# Binder mutations against a gene transfer agent protein

The target is a gene transfer agent protein from Alphaproteobacteria.

Target sequence: MAEVYADWAGRERLFRLDFGRVMEIEEACGKEAIGAIYLRLSSGKFFANEVYQIIRIALIGGGENKVEAKHLMERHFDRTTYMENAALAGDILIALMTGIEEDPTRETGEPEPIRFSEVSQICRVFHMSPEELRRLTYADFVNLVKGLNASGTRRAEPPTEAEFEEILAKYEPEALK

Starting minibinder: SEAMFQEVKSDILRARELARDNKAAVRFFDHLLREAEKIREESQRTGEDAKMELIRVFFRVFKYGSYFGFNPNN

Backbone model:
């Protein structure tokens, strides 16, 4: 789960994003892909609205009431330097991307926003309500979508026992005890 | 709930059958079955909801079962 504790607006606060909050950030940023926002962080470029929405929505995800989060943003966002706000938003996005499995077959194309078709497919396949889906980590959702796409492609030969043990040692070490 | 546990158990056993010629995979799916059983037993003892824990077990069944042709729609 993406969680950041940081001093902001006068005290230490919790900033937290589950999958549902990521969908809210994308919608609030003109349906911009969260991965594209993250890549701009790496180049040192943020749009002010993106920084604003990440902080606001992560405050709510951390337990702040929506009305209080709005008041905090109205009173304190402009009193905090842009560089401090951008650094906080960056820390939140870095925490969000932790646990996403690397996909060496994916080219360096542009990140895409979360699609309703992906959300609907996950809910149907895994018998989840939309509310249950919102409580996933973003990494869990991304990894599930990758798995579903791979299962619909060309079949590889099954792994040998040794190959499967190597996979388990990397991703499931507790299962080998 | 009990219904979800039975569904996850059925999926584990289907994946196990698909992987029957791979002893490491069979041991792994047996391990997942024991985890699902522990989750159910803990939920019954404490009264806490186990739905998300069972869904996460199912995610692992799908991830590793797919190496052997497991499909959650079958």
């Amino acid at each position: 789960m993406a969680e950041v504790y940081a001093d902001w607006a006068g005290r230490e606060r919790l900033f937290r994003l589950d999958f549902g909050r990521v969908m809210e950030i994308e919608e609030a940023c003109g349906k911009e892909a969260i991965g594209a926002i993250y890549l701009r962080l790496s180049s040192g470029k943020f749009f002010a609205n993106e920084v604003y929405q990440i902080i606001r929505i992560a405050l709510i995800g951390g337990g702040e009431n929506k009305v209080e989060a709005k008041h905090l943003m109205e009173r304190h966002f402009d009193r905090t330097t842009y560089m401090e706000n951008a650094a906080l938003a960056g820390d939140i996005l870095i925490a969000l991307m932790t646990g996403i499995e690397e996909d060496p077959t994916r080219e360096t194309g542009e990140p895409e926003p979360i699609r309703f078709s992906e959300v609907s497919q996950i809910c149907r396949v895994f018998h989840m309500s939309p509310e249950e889906l919102r409580r996933l980590t973003y990494a869990d959702f991304v990894n599930l979508v990758k798995g579903l796409n791979a299962s619909g492609t060309r079949r590889a030969e099954p792994p040998t026992e040794a190959e499967f043990e190597e996979i388990l040692a990397k991703y499931e070490p507790e299962a080998l005890k | 709930s009990e219904a979800m546990f039975q569904e996850v158990k059925s999926d584990i056993l289907r994946a196990r059958e698909l992987a029957r010629d791979n002893k490491a995979a069979v041991r792994f799916f047996d391990h997942l079955l024991r985890e699902a059983e522990k989750i159910r037993e803990e939920s019954q003892r404490t009264g806490e909801d186990a739905k998300m824990e069972l869904i996460r077990v199912f995610f692992r069944v799908f991830k590793y079962g797919s190496y052997f042709g497991f499909n959650p729609n079958n």

All structures and binding effects here are computed estimates, plausible but unmeasured.

## Round 1

In binder helix 3, Lys63 forms a salt bridge with target Glu101. What affinity change is expected from mutating lysine 63 to arginine?

None to speak of. Arginine keeps the positive charge and the bridge, and the starting design stays.

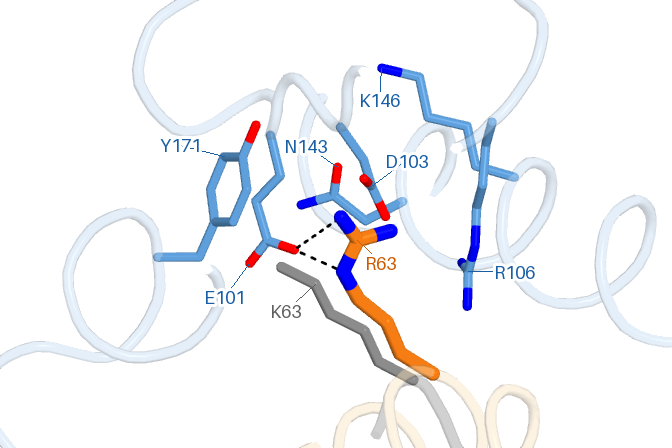
Lysine 63 (gray) to arginine (orange), with target residues including Glu101 in blue. Each close-up shows one of several predicted models, with close polar atoms joined by dashes; a bond that most other predictions lack is treated as absent in the text.

## Round 2

On the same helix, Phe62 rests against target Gly147 and Leu148. Would phenylalanine 62 to methionine disrupt binding?

No, predicted binding looks undisturbed. Methionine, also hydrophobic, covers the same residues, suggesting that the ring is dispensable.

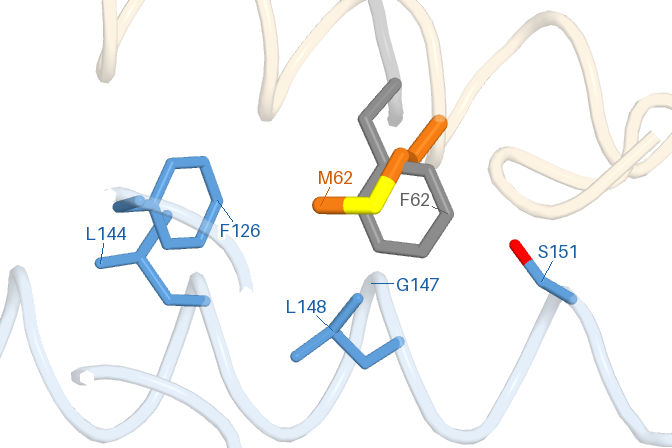
Phenylalanine 62 to methionine, by target Gly147 and Leu148.

## Round 3

Binder Tyr67 touches target Pro159 and Ile167. In the binder's loops, Pro72 meets target Val125 and Arg20 has no stable partner. Is combining arginine 20 to serine, tyrosine 67 to leucine and proline 72 to phenylalanine better, worse or the same for binding?

About the same, by prediction. Leu67 meets target Pro159 and Phe164, while Phe72 adds target Phe126, so hydrophobic coverage seems preserved.

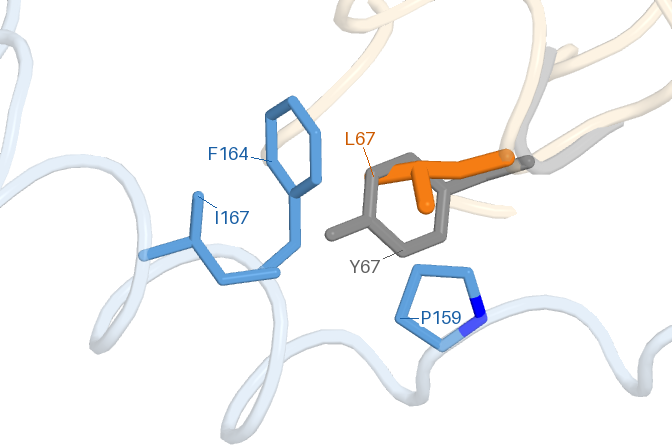
Tyrosine 67 to leucine, near target Pro159, Phe164 and Ile167.

## Round 4

Binder loop residue Asp21 grazes target Glu161, Lys63 pairs with target Glu101, and Phe68 covers target Pro158, Pro159 and Phe164. How is affinity expected to respond to aspartate 21 to asparagine, lysine 63 to threonine and phenylalanine 68 to isoleucine?

It falls. No reliable bound structure emerges, so contacts cannot explain why.

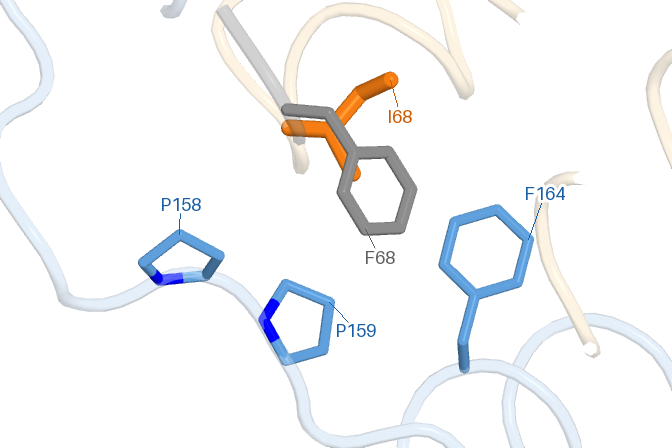
Phenylalanine 68 to isoleucine, with target Pro158, Pro159 and Phe164.

## Round 5

Phe58, in binder helix 3, leans on target Phe126. Would phenylalanine 58 to leucine disrupt binding?

No, it enhances predicted binding and is carried forward. Leucine keeps that contact, and binder Phe62 gains target Leu144, perhaps because a smaller neighbor lets it settle closer.

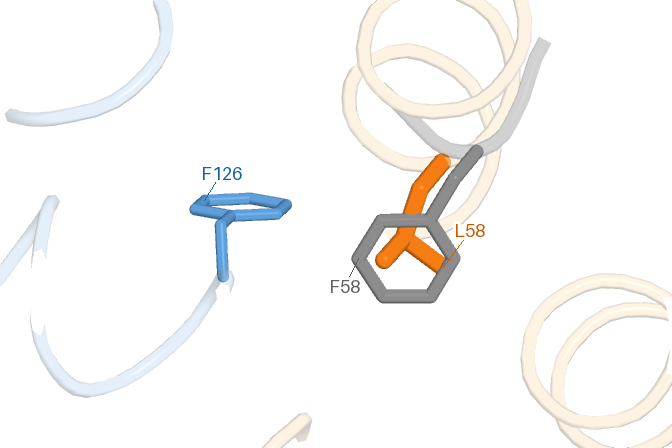
Phenylalanine 58 to leucine, beside target Phe126.

## Round 6

Nearby, binder Arg60 forms a salt bridge with target Glu172. Is arginine 60 to tyrosine better than, worse than or level with the best design so far?

Worse, by prediction. Tyrosine touches the glutamate but cannot balance its charge, a likely cost. Binder Phe62 also loses target Leu144.

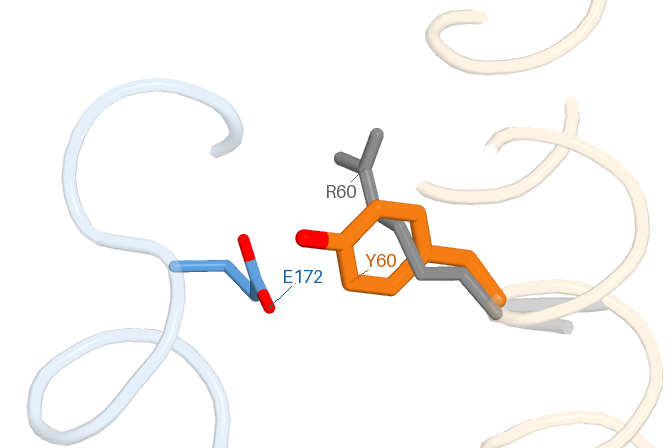
Arginine 60 to tyrosine, beside target Glu172.

## Round 7

Binder Leu58 and Phe62 share target Phe126, and Phe62 also reaches target Leu144 and Leu148. What is the expected affinity change for leucine 58 to lysine with phenylalanine 62 to methionine?

Essentially none. Lys58 lies against target Val125 and Phe126, probably using its hydrocarbon stem much like leucine. Met62 retains target Phe126 and Leu148.

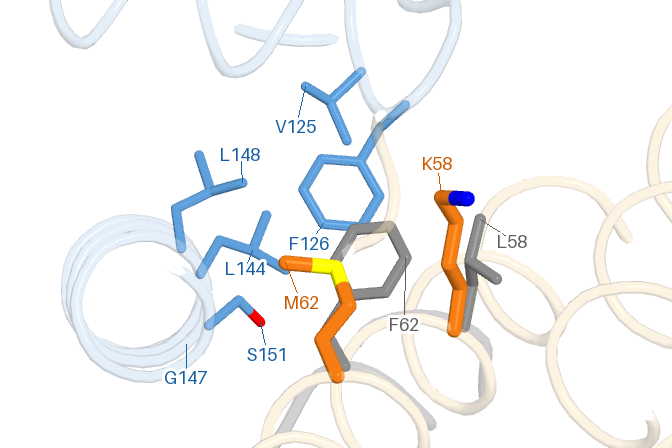
Leucine 58 to lysine and phenylalanine 62 to methionine, near target Val125, Phe126 and Leu148.

## Round 8

Binder Asp21 brushes target Glu161, Phe59 touches target Leu144, and Arg60 pairs with target Glu172. Would aspartate 21 to glutamate, phenylalanine 59 to tyrosine and arginine 60 to isoleucine disrupt binding?

No, modelled binding holds steady. The salt bridge disappears, but Tyr59 hydrogen-bonds to target Glu101 and adds target Asn143 and Gly147, possibly compensating.

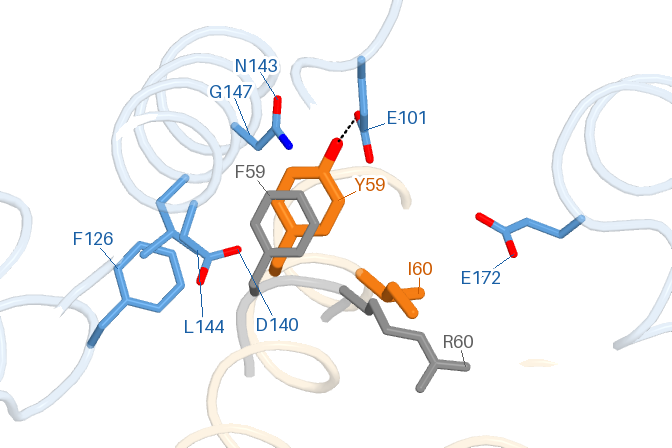
Phenylalanine 59 to tyrosine and arginine 60 to isoleucine, with target Glu101, Leu144 and Glu172.

## Round 9

Binder Leu58 and Phe62 sit on the target's Phe126 patch, while Lys63 bridges to target Glu101. Do leucine 58 to lysine, phenylalanine 62 to isoleucine and lysine 63 to arginine leave binding better, worse or the same?

Better, by prediction, and all three are kept. Lys58 adds target Val125, Ile62 preserves the hydrophobic contacts, and Arg63 shifts to target Asn143 and Tyr171, its backbone hydrogen-bonding to target Arg106. Binder Ser66 and Tyr67 gain hydrogen bonds to target Arg106 and Asp103, respectively. Engaging this target loop may explain the gain, though no single mutation can be credited.

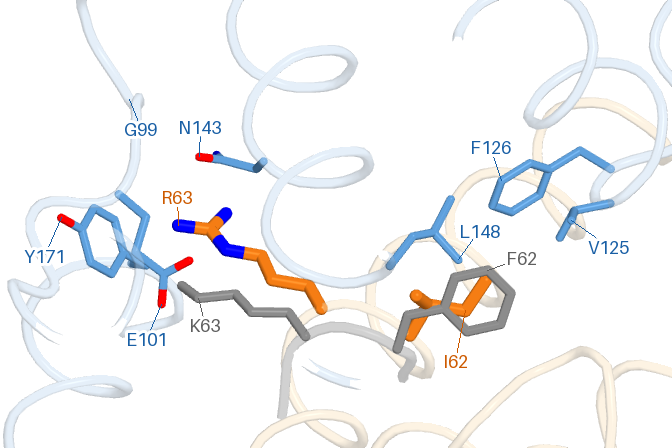
Phenylalanine 62 to isoleucine and lysine 63 to arginine, among target Phe126, Asn143, Leu148 and Tyr171.

## Round 10

In binder helix 3, Lys51 pairs with target Glu132 and hydrogen-bonds to the target's His127 backbone. Binder Lys58 touches target Val125 and Phe126. What should lysine 51 to alanine with lysine 58 to isoleucine do to affinity?

A large decrease is predicted. Ala51 loses both polar links, Ile58 retains only target Phe126, and binder Ile55 and Phe59 slip off that ring. The lysines may help seat the helix.

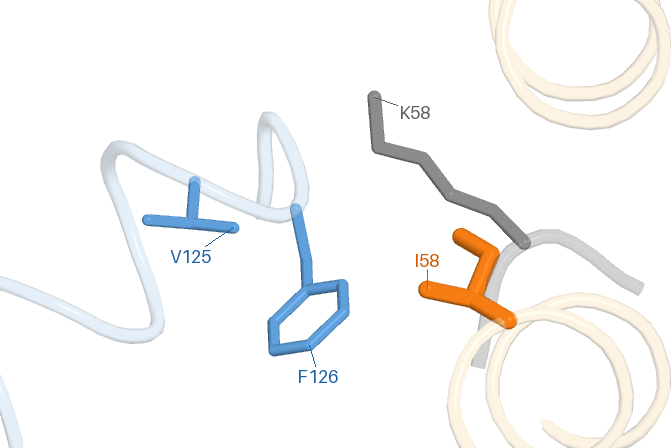
Lysine 58 to isoleucine, by target Val125 and Phe126.

## Round 11

Phe28, in binder helix 2, spans target Phe164, Leu168, Glu172 and Ala175, while Lys51 holds target His127 and Glu132. Would phenylalanine 28 to asparagine with lysine 51 to tyrosine disrupt binding?

Yes, severely, according to the prediction. Asn28 keeps only target Leu168 and Ala175. Tyr51 hydrogen-bonds to the target backbone but forms no salt bridge. Lost hydrophobic burial and lost charge pairing could both contribute.

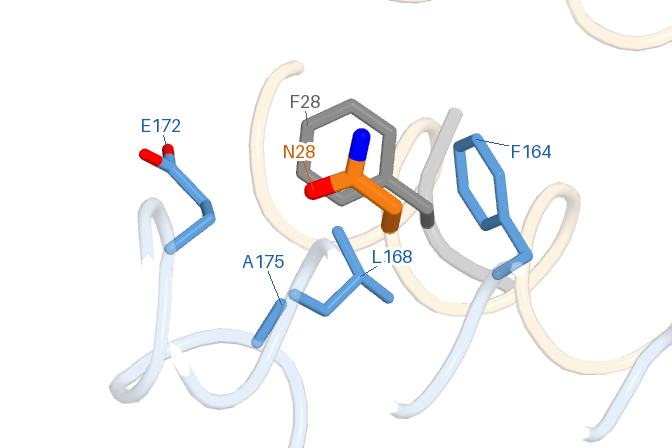
Phenylalanine 28 to asparagine, near target Phe164, Leu168 and Ala175.

## Round 12

Ala24, in binder helix 2, touches target Glu165, and Phe59 nestles among target Phe126, Met128, Leu136, Asp140 and Leu144. Is alanine 24 to serine with phenylalanine 59 to tyrosine better, worse or the same?

Computed binding is about the same. Ser24 hydrogen-bonds to target Glu165 and Tyr59 to target Glu101, but the ring leaves most of its hydrophobic partners, perhaps an even trade.

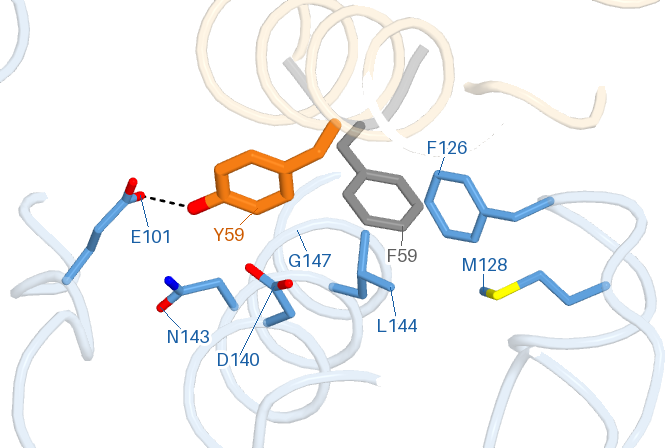
Phenylalanine 59 to tyrosine, among target Glu101, Phe126, Met128 and Leu144.

## Round 13

Binder Ala25 meets target Phe164; Arg63 meets target Arg106, Asn143 and Tyr171; and Pro72 meets target Val125 and Leu148. What affinity change is expected from alanine 25 to serine, arginine 63 to glutamine and proline 72 to asparagine?

A decrease. Ser25 keeps its contact, but Gln63 trades target Asn143 and Tyr171 for a hydrogen bond to target Glu101, and Asn72 only skims target Val125. Looser packing may be responsible.

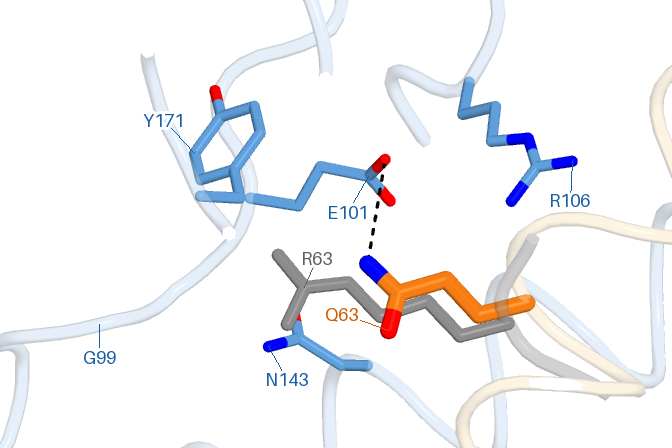
Arginine 63 to glutamine, near target Glu101, Arg106, Asn143 and Tyr171.

## Round 14

Arg27, in binder helix 2, pairs with target Glu165, while Ile62 contacts target Phe126, Leu144 and Leu148. Would arginine 27 to leucine with isoleucine 62 to valine disrupt binding?

No, predicted binding improves, and both are carried forward. Leu27 has no lasting target partner, and Val62 keeps target Phe126 and Leu148. These local losses do not explain the improvement, but Met4 and Glu7 in binder helix 1 now reach target His127, which may help.

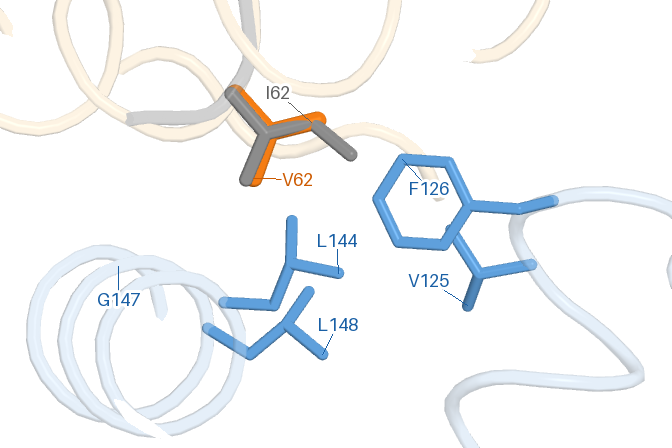
Isoleucine 62 to valine, by target Phe126, Leu144 and Leu148.

## Round 15

Binder Val62 fits against target Phe126 and Leu148. Does valine 62 to methionine beat, trail or match the best design so far?

It trails in predicted binding. Methionine adds target Val125 and Gly147, but binder Lys58 loses a hydrogen bond to the target's Val125 backbone, and Phe59 loses target Met128. Methionine could stand in for bulky phenylalanine, yet may crowd the fit that valine allows.

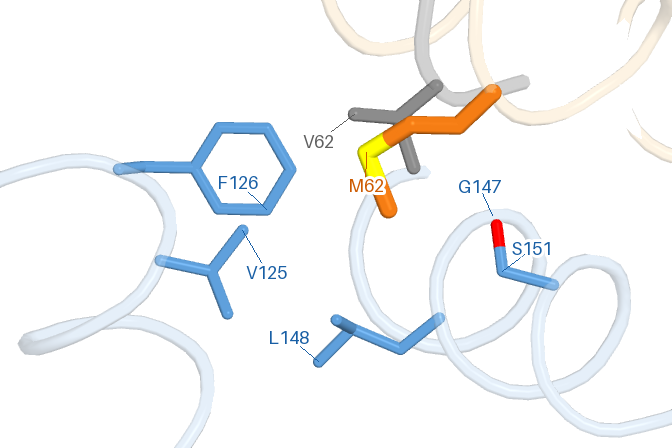
Valine 62 to methionine, among target Val125, Phe126, Gly147 and Leu148.

## Round 16

Along binder helix 3, Met52 touches target Glu132, and Lys58 holds target Val125 and Phe126. Binder Tyr64 covers target Phe164 and Ile167 and hydrogen-bonds to target Glu172. How should affinity change with methionine 52 to lysine, lysine 58 to isoleucine and tyrosine 64 to threonine?

A steep drop is expected. Lys52 finds no stable partner, Ile58 loses target Val125, and Thr64 reaches only target Phe164. The bridge from binder Arg56 to target Asp140 also breaks, so several losses probably add up.

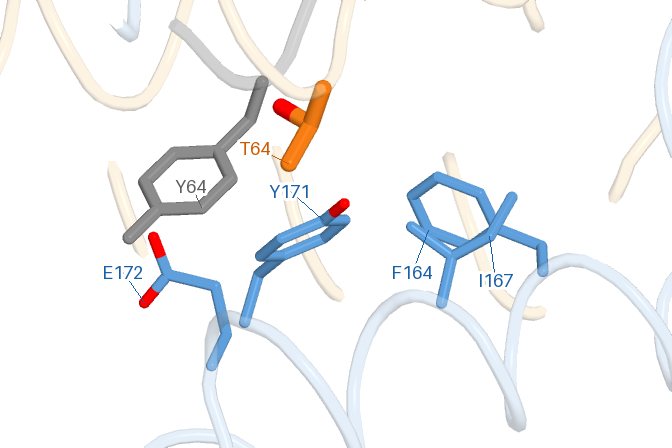
Tyrosine 64 to threonine, near target Phe164, Ile167 and Glu172.

## Round 17

Glu7, in binder helix 1, hydrogen-bonds to target His127. Would glutamate 7 to methionine disrupt binding?

Yes, predicted binding suffers greatly. Methionine still touches the histidine but loses the hydrogen bond, suggesting that this site needs a polar partner.

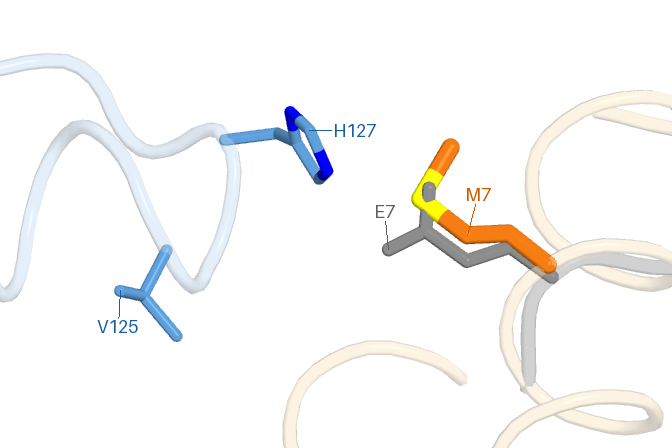
Glutamate 7 to methionine, beside target Val125 and His127.

## What does this target want from a binder?

The best design overall comes from round 14 and is predicted to bind far better than the start. It carries Leu27, Lys58, Val62 and Arg63.

Final sequence: SEAMFQEVKSDILRARELARDNKAAVLFFDHLLREAEKIREESQRTGEDAKMELIRVKFRVVRYGSYFGFNPNN

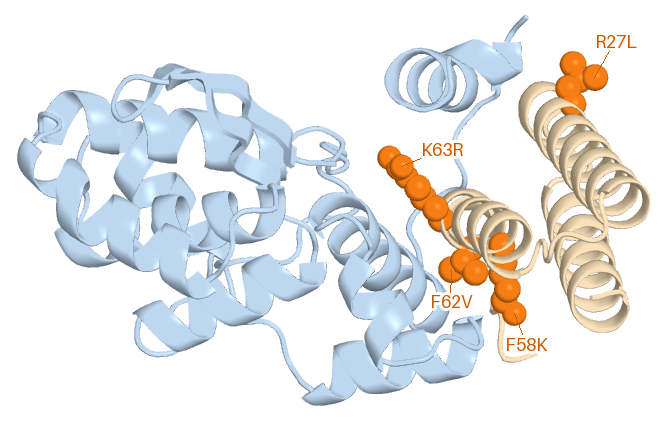
The final complex, with the target pale blue, the binder pale orange and changed side chains as orange spheres.

The predictions favor covering two hydrophobic regions. Binder Ile55, Phe59 and a compact Val62 occupy the patch formed by target Phe126, Met128, Leu144 and Leu148. The binder's aromatic Phe28, Tyr64 and Phe68 surround target Phe164.

Around these, they favor polar links: binder Glu7 to target His127, Lys58 to the target's Val125 backbone, and Arg63, Ser66 and Tyr67 to the target loop bearing Asp103 and Arg106. Positive charges at binder positions 51, 56 and 60 match target Glu132, Asp140 and Glu172.

Single mutations argue against methionine at binder position 7, tyrosine at 60 and methionine in place of Val62. Less certainly, because they come with other mutations, the predictions also disfavor an uncharged residue at 51, isoleucine at 58 and small polar replacements at 28 or 64.